# Side-chain substitutions in a nanobody directed at a RusA family endodeoxyribonuclease

The target is a RusA family crossover junction endodeoxyribonuclease from Eubacteriales, possibly a single domain of it.

Target sequence: MTIHFTVPGPPFGKQRPQHTKYGHDYTPKETRAYEEFAQKCFFAAAGSSFIPLQGALRIKIFAGYPIPKSISKKRRAAMLAGTELPTKKPDWDNIGKIICDALNGVAYKDDAQISDSTMRKRYIDGPGLVEVWISNL

Starting nanobody, numbered sequentially along the chain: QVQLQESGGGLVQPGGSLRLSCAASGSINEYSVVGWYRQAPGKQREPVAISESATDMAYAEPVKGRFTISRDNAQNKVYLQMNSLKPEDTAVYYCWLFNTVKLKESWGQGTQVTVSS

Co-folded model of the target and the binder:
């Protein structure tokens, strides 16, 4: 079984916990908001009664970056064709981390179950998106 | 962040229709995602419809083909057209907005929909 869902909007990466000068750590509100949004997108696709997957899992993530508005037509065409690839933040590992953390206890009990993963970063036409596929191995 | 108020709920017989309206206190242009959720007694709040643009819409399986989400940015409203209503659709319905850039959400107050003969 493969579950596929889309998280609309620009890719977002797991932020490090913030360290205040008063010694406290906290998770930034943007990280929490994105994780909750990703969960909402998951439930819209999988159903609110979804039973977390058991066993070893594969995850595939496609991160679609918006093409910048102020670039040449030549660069825009290269980005659409996939010959110019994103080399900017958010980093691939932080994108993977926030998606996997959002799905803990939801699509699966623990992301330790993920034994196979792939990540692609590409420019796309439009405001950006992250597509996610989860399957049993 | 805008404040949201739903209207258009009520009691309806099975097979009937209702149109829910969600009025925002200000502009909704910055919210790229709109949605409707519902919560039946003793159940968790669940997604009903989520729309990412005028052409991209996701519906929960039980409501596909019966419900239609739409928005009117000029009037700052979101709608849910509910056709062929079933007793299982009985719930409090909430509208919801999400800004995918600022990562901010707003929830409505809820409106009761009861489908009973």

All structures and outcomes described here are computed predictions, and none is a laboratory measurement.

## Aliphatic side chains of the three CDRs

The CDR1 substitution p.Val33Ile scores far below the starting design. The binder's Val33 rests against target Pro8 and Phe37, whereas the mutant cannot be placed reliably on the target. Isoleucine adds only a methylene group, which suggests that there is little spare room here.

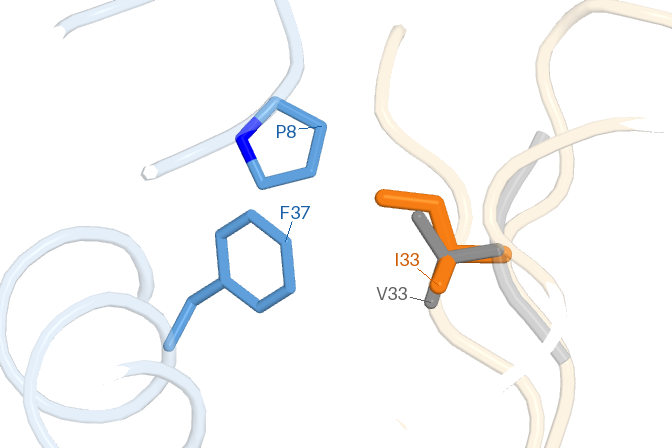
p.Val33Ile laid onto the earlier design's pose beside target Pro8 and Phe37, with the old side chain gray, the new one orange and target residues blue. Each close-up shows one of several predicted models, with close polar atoms joined by dashes; a bond that most other predictions lack is treated as absent in the text.

In CDR2, p.Ile50Ser brings a large predicted loss. The original isoleucine only grazes target Lys40 and Ala44, yet with serine the docking becomes uncertain. Its hydrophobic bulk may support the binder's own surface as well as meeting the target.

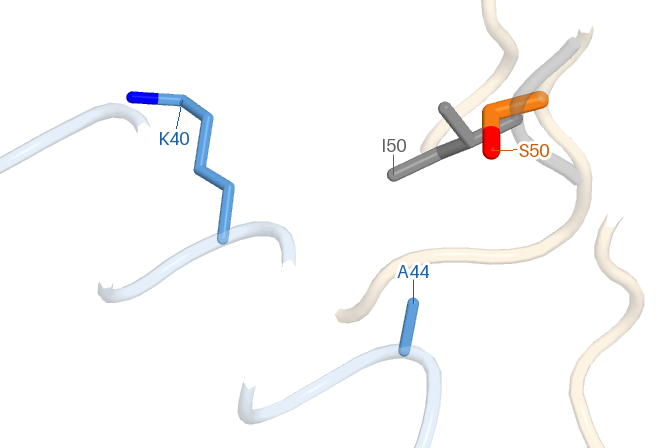
p.Ile50Ser laid onto the earlier design's pose, with target Lys40 and Ala44.

The CDR3 mutant p.Leu103Ile ranks much lower than the starting design. Leucine lies against target Phe12, Glu30 and Tyr34, but its isomer yields no dependable binding geometry. Branching next to the backbone probably suits this site poorly.

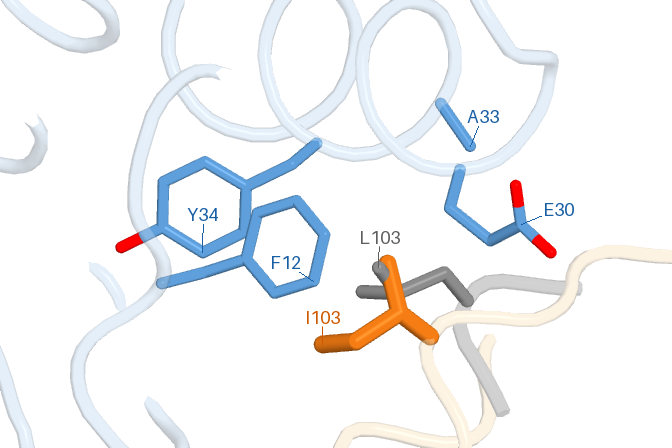
p.Leu103Ile with target Phe12, Glu30, Ala33 and Tyr34.

## CDR2 and the central face of CDR3

The CDR2 substitution p.Asp56Lys is expected to enhance affinity greatly, and this mutant becomes the current lead. Aspartate has no persistent partner on the target, while lysine donates a hydrogen bond to Thr6 in a target strand. The substitution also reverses the charge, so the new bond need not be the source of the gain.

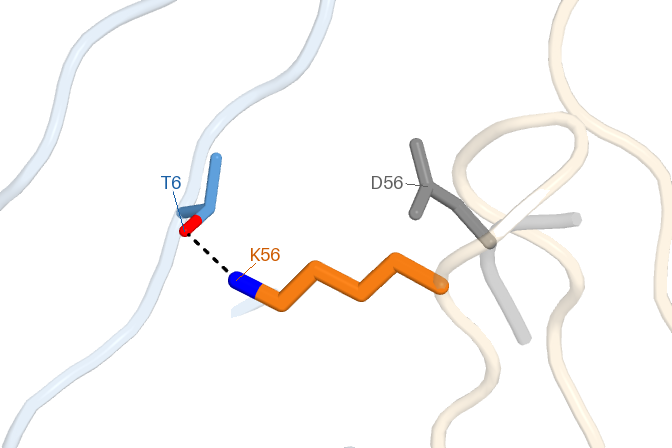
p.Asp56Lys with target Thr6.

With p.Phe98Leu in CDR3, the design is far inferior to the current lead by the score. The binder's Phe98 meets the ring of target Phe37, and with leucine the complex is no longer modelled with confidence. Hydrophobicity alone seems insufficient where a broad aromatic face is lost.

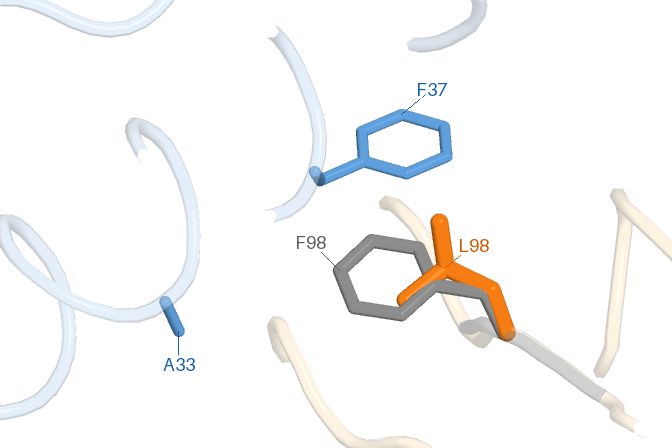
p.Phe98Leu laid onto the earlier design's pose, with target Ala33 and Phe37.

The CDR2 mutant p.Tyr59Ser scores below the current lead. Tyrosine makes marginal contact with target Ala44, and serine makes none that lasts. The hydrogen bond from binder Lys56 to target Thr6 also disappears, hinting that the ring helps to position CDR2.

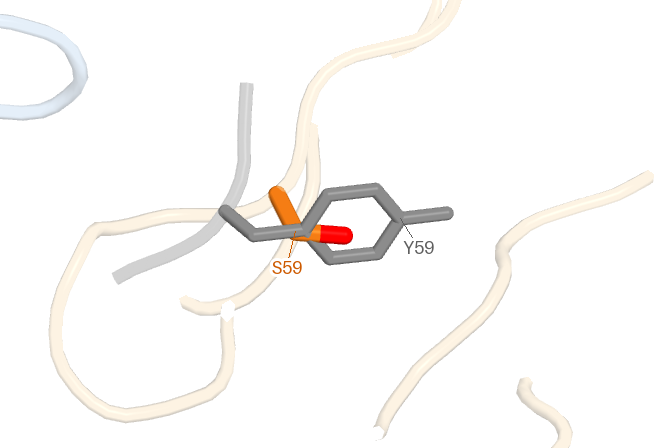
p.Tyr59Ser, with no target residue near enough to be drawn.

A predicted loss follows p.Lys56Thr. The shorter threonine gives up the hydrogen bond to target Thr6 and finds no stable replacement. Either the lost bond or threonine's branched shape could contribute.

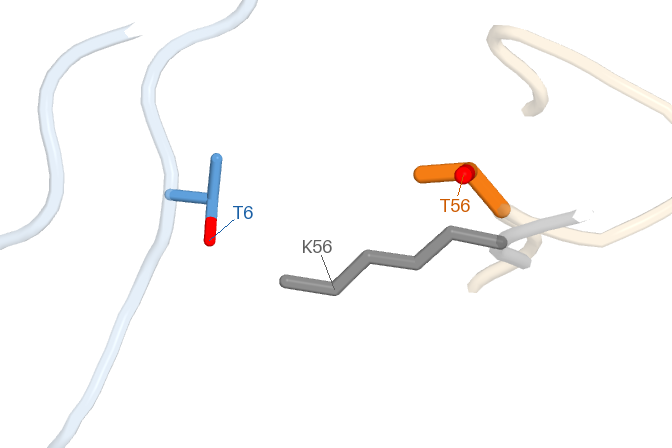
p.Lys56Thr with target Thr6.

## Contacts along the target's helices and loops

The mutant p.Leu103Lys ranks about level with the current lead and is not retained. Lysine keeps leucine's contacts with target Phe12, Glu30 and Tyr34, plausibly through its aliphatic stem, which like leucine has no branch next to the backbone. Elsewhere, binder Glu30 gains a salt bridge to target Lys69, binder Tyr31 settles against target Pro10 and Pro127, and binder Glu46 loses its hydrogen bond to target Ser48.

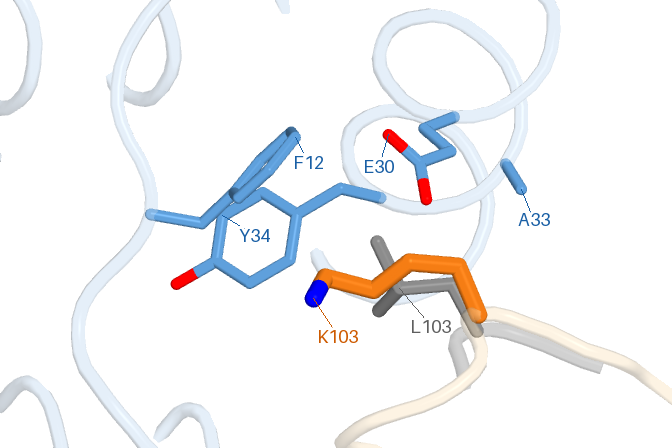
p.Leu103Lys with target Phe12, Glu30, Ala33 and Tyr34.

Predicted affinity is essentially unchanged by p.Ile50Leu, so isoleucine stays. In the current lead Ile50 sits against target Ala44, and leucine does the same. This position appears to accept either branching pattern when size and hydrophobicity are preserved.

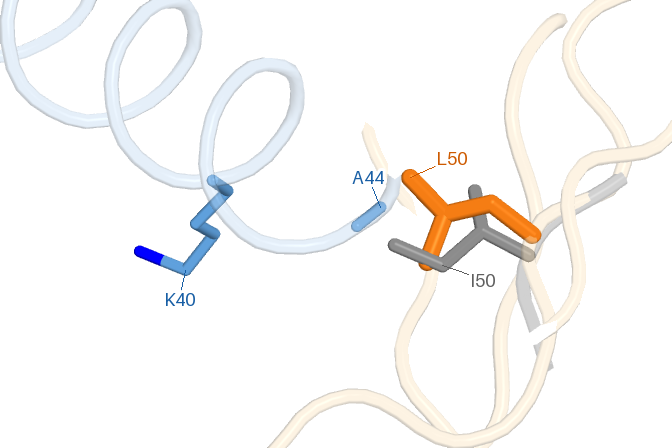
p.Ile50Leu with target Lys40 and Ala44.

The substitution p.Tyr59Glu is expected to reduce affinity. Glutamate preserves the faint contact with target Ala44, but binder Lys56 again loses its bond to target Thr6. Since serine has the same effect on that bond, the missing tyrosine is a likelier cause than the added charge.

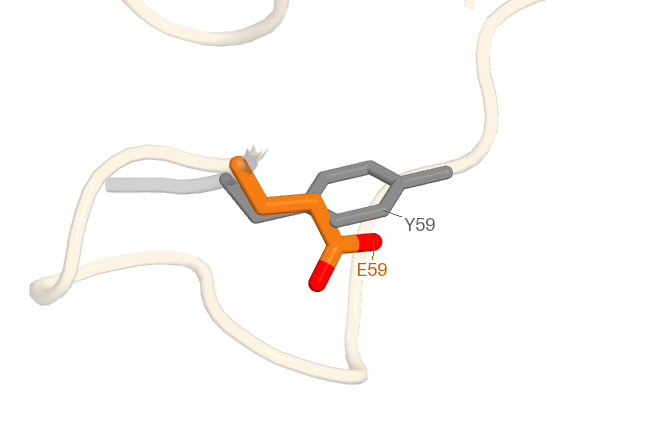
p.Tyr59Glu, with no target residue near enough to be drawn.

By the score, p.Ile50Thr is markedly inferior to the current lead. Threonine fails to maintain the contact with target Ala44, and the bond between binder Lys56 and target Thr6 is lost too. Alongside the serine and leucine mutants, this suggests that position 50 needs a sizeable nonpolar side chain.

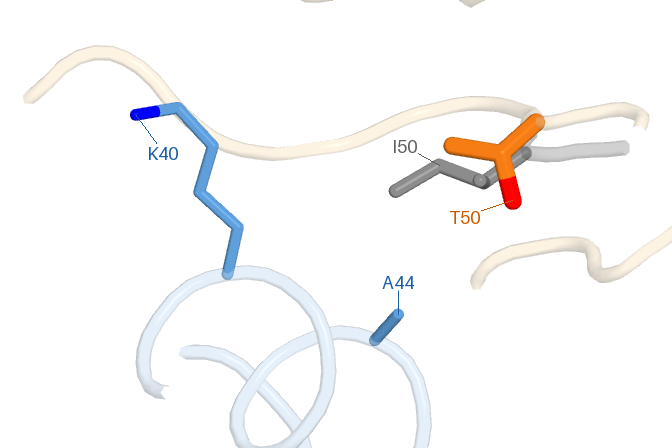
p.Ile50Thr with target Lys40 and Ala44.

The CDR3 mutant p.Val101Ala scores on a par with the current lead and is not carried forward. Valine touches Pro10 in a target loop, and the smaller alanine has no consistent contact. That nonpolar pairing therefore seems to contribute little.

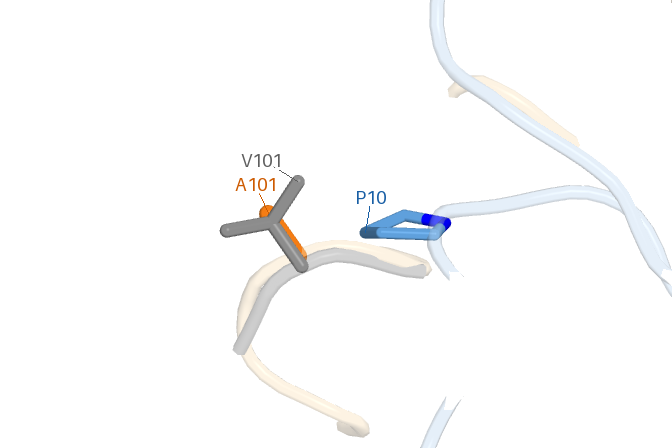
p.Val101Ala with target Pro10.

## Polar positions in CDR2 and CDR3

Neither a clear predicted gain nor a loss comes from p.Lys56Ser, and lysine is kept. Serine forms no lasting contact, so the hydrogen bond to target Thr6 appears dispensable. Much of the earlier gain may instead come from removing aspartate. The contacts do not explain why threonine fares worse than serine, although its branching might constrain the loop.

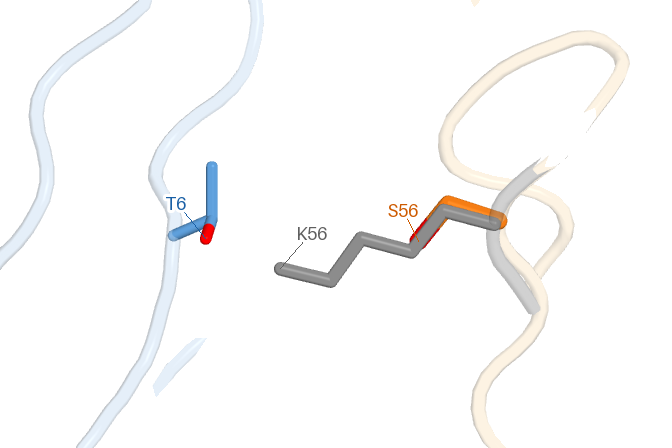
p.Lys56Ser with target Thr6.

In CDR3, p.Thr100Lys ranks far lower than the current lead. Threonine nestles against target Pro8, Gly9 and Phe37, while the lysine mutant has no well-defined placement. A long, charged side chain is probably hard to accommodate in this close, largely nonpolar space.

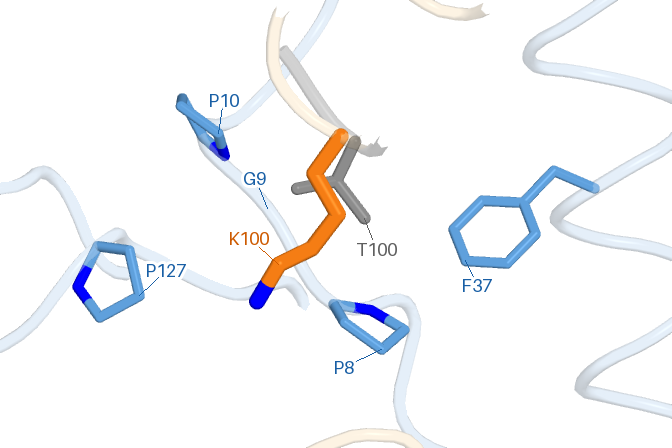
p.Thr100Lys with target Pro8, Gly9, Pro10, Phe37 and Pro127.

The CDR3 substitution p.Glu105Asp leaves the ranking much as it is and is set aside. Glutamate forms a salt bridge with target Lys40, which the shorter aspartate does not sustain. Meanwhile, binder Glu30 and Tyr31 gain contact with target Pro127, Tyr31 also meets target Pro10, and binder Glu46 loses its bond to target Ser48. The bridge may be minor, or these shifts may offset its loss.

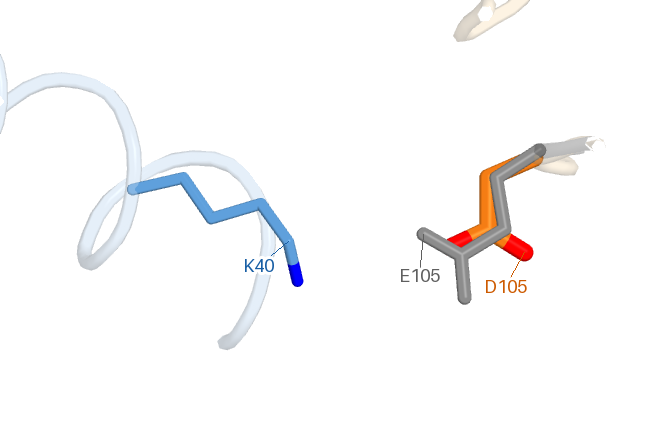
p.Glu105Asp with target Lys40.

## CDR2 and CDR1 opposite the target's Phe37 helix

A predicted gain accompanies p.Ala58Asn in CDR2, and this mutant, which retains Lys56, becomes the current lead. Alanine brushes target Ala44, and asparagine extends that light contact to Ala45. Such a small difference does not readily explain the gain, though a polar amide may suit the rim of the interface.

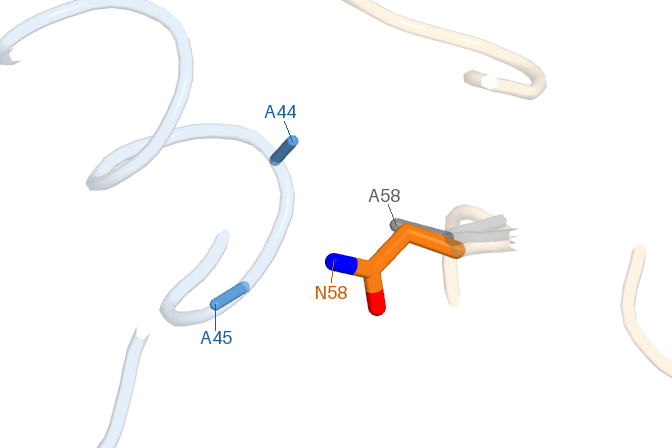
p.Ala58Asn with target Ala44 and Ala45.

The mutant p.Val33Met scores far below the current lead. Methionine still reaches target Pro8 and Phe37, as valine does, but the binder's framework Trp107 loses contact with target Lys40. As with isoleucine, the extra volume may prevent the binder from seating closely.

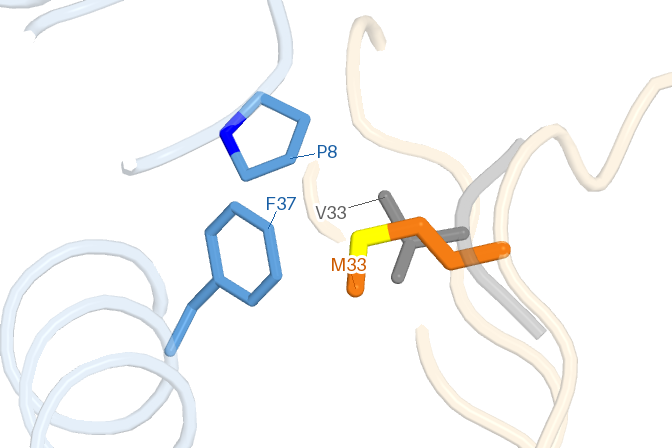
p.Val33Met with target Pro8 and Phe37.

## What the predictions favor against this target

The best design combines p.Asp56Lys and p.Ala58Asn. It ranks far higher than the starting nanobody, and its interface is predicted with confidence.

Final sequence: QVQLQESGGGLVQPGGSLRLSCAASGSINEYSVVGWYRQAPGKQREPVAISESATKMNYAEPVKGRFTISRDNAQNKVYLQMNSLKPEDTAVYYCWLFNTVKLKESWGQGTQVTVSS

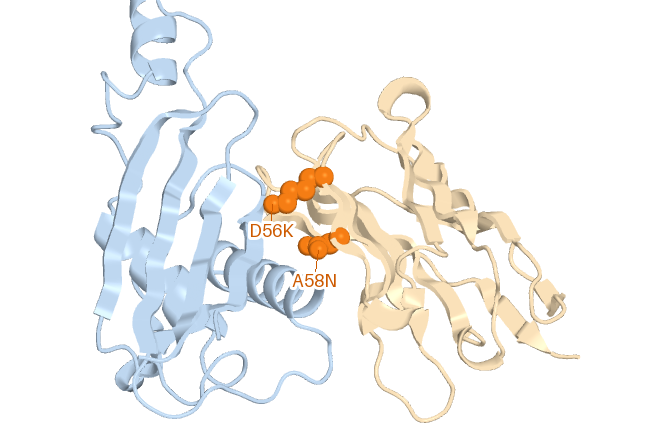
The final complex, with the target pale blue, the binder pale orange and the side chains that differ from the start shown as orange spheres.

The modelled interface centres on target Phe37 and Pro8. Here the predictions favor a compact valine at binder position 33, an aromatic ring at 98 and a small residue such as threonine at 100. Binder Trp96 contacts target Phe37 and Lys40, Glu52 contacts target Pro8, and Trp107 contacts target Lys40, although none of these binder residues is tested by substitution. Against target Phe12, Glu30 and Tyr34, binder position 103 does best with a long side chain unbranched at the beta carbon, either leucine or lysine.

In the binder's CDR2, the predictions favor isoleucine or leucine at 50, lysine or serine at 56, asparagine at 58 and tyrosine at 59. The contact of binder Val101 with target Pro10 and the salt bridge from binder Glu105 to target Lys40 can each be given up with little predicted cost.

The binder substitutions to avoid, by these predictions, are larger side chains at 33, small polar ones at 50, aspartate or threonine at 56, serine or glutamate at 59, leucine at 98, lysine at 100 and isoleucine at 103. Around target Phe37, the predictions favor a close match in shape over hydrophobicity alone.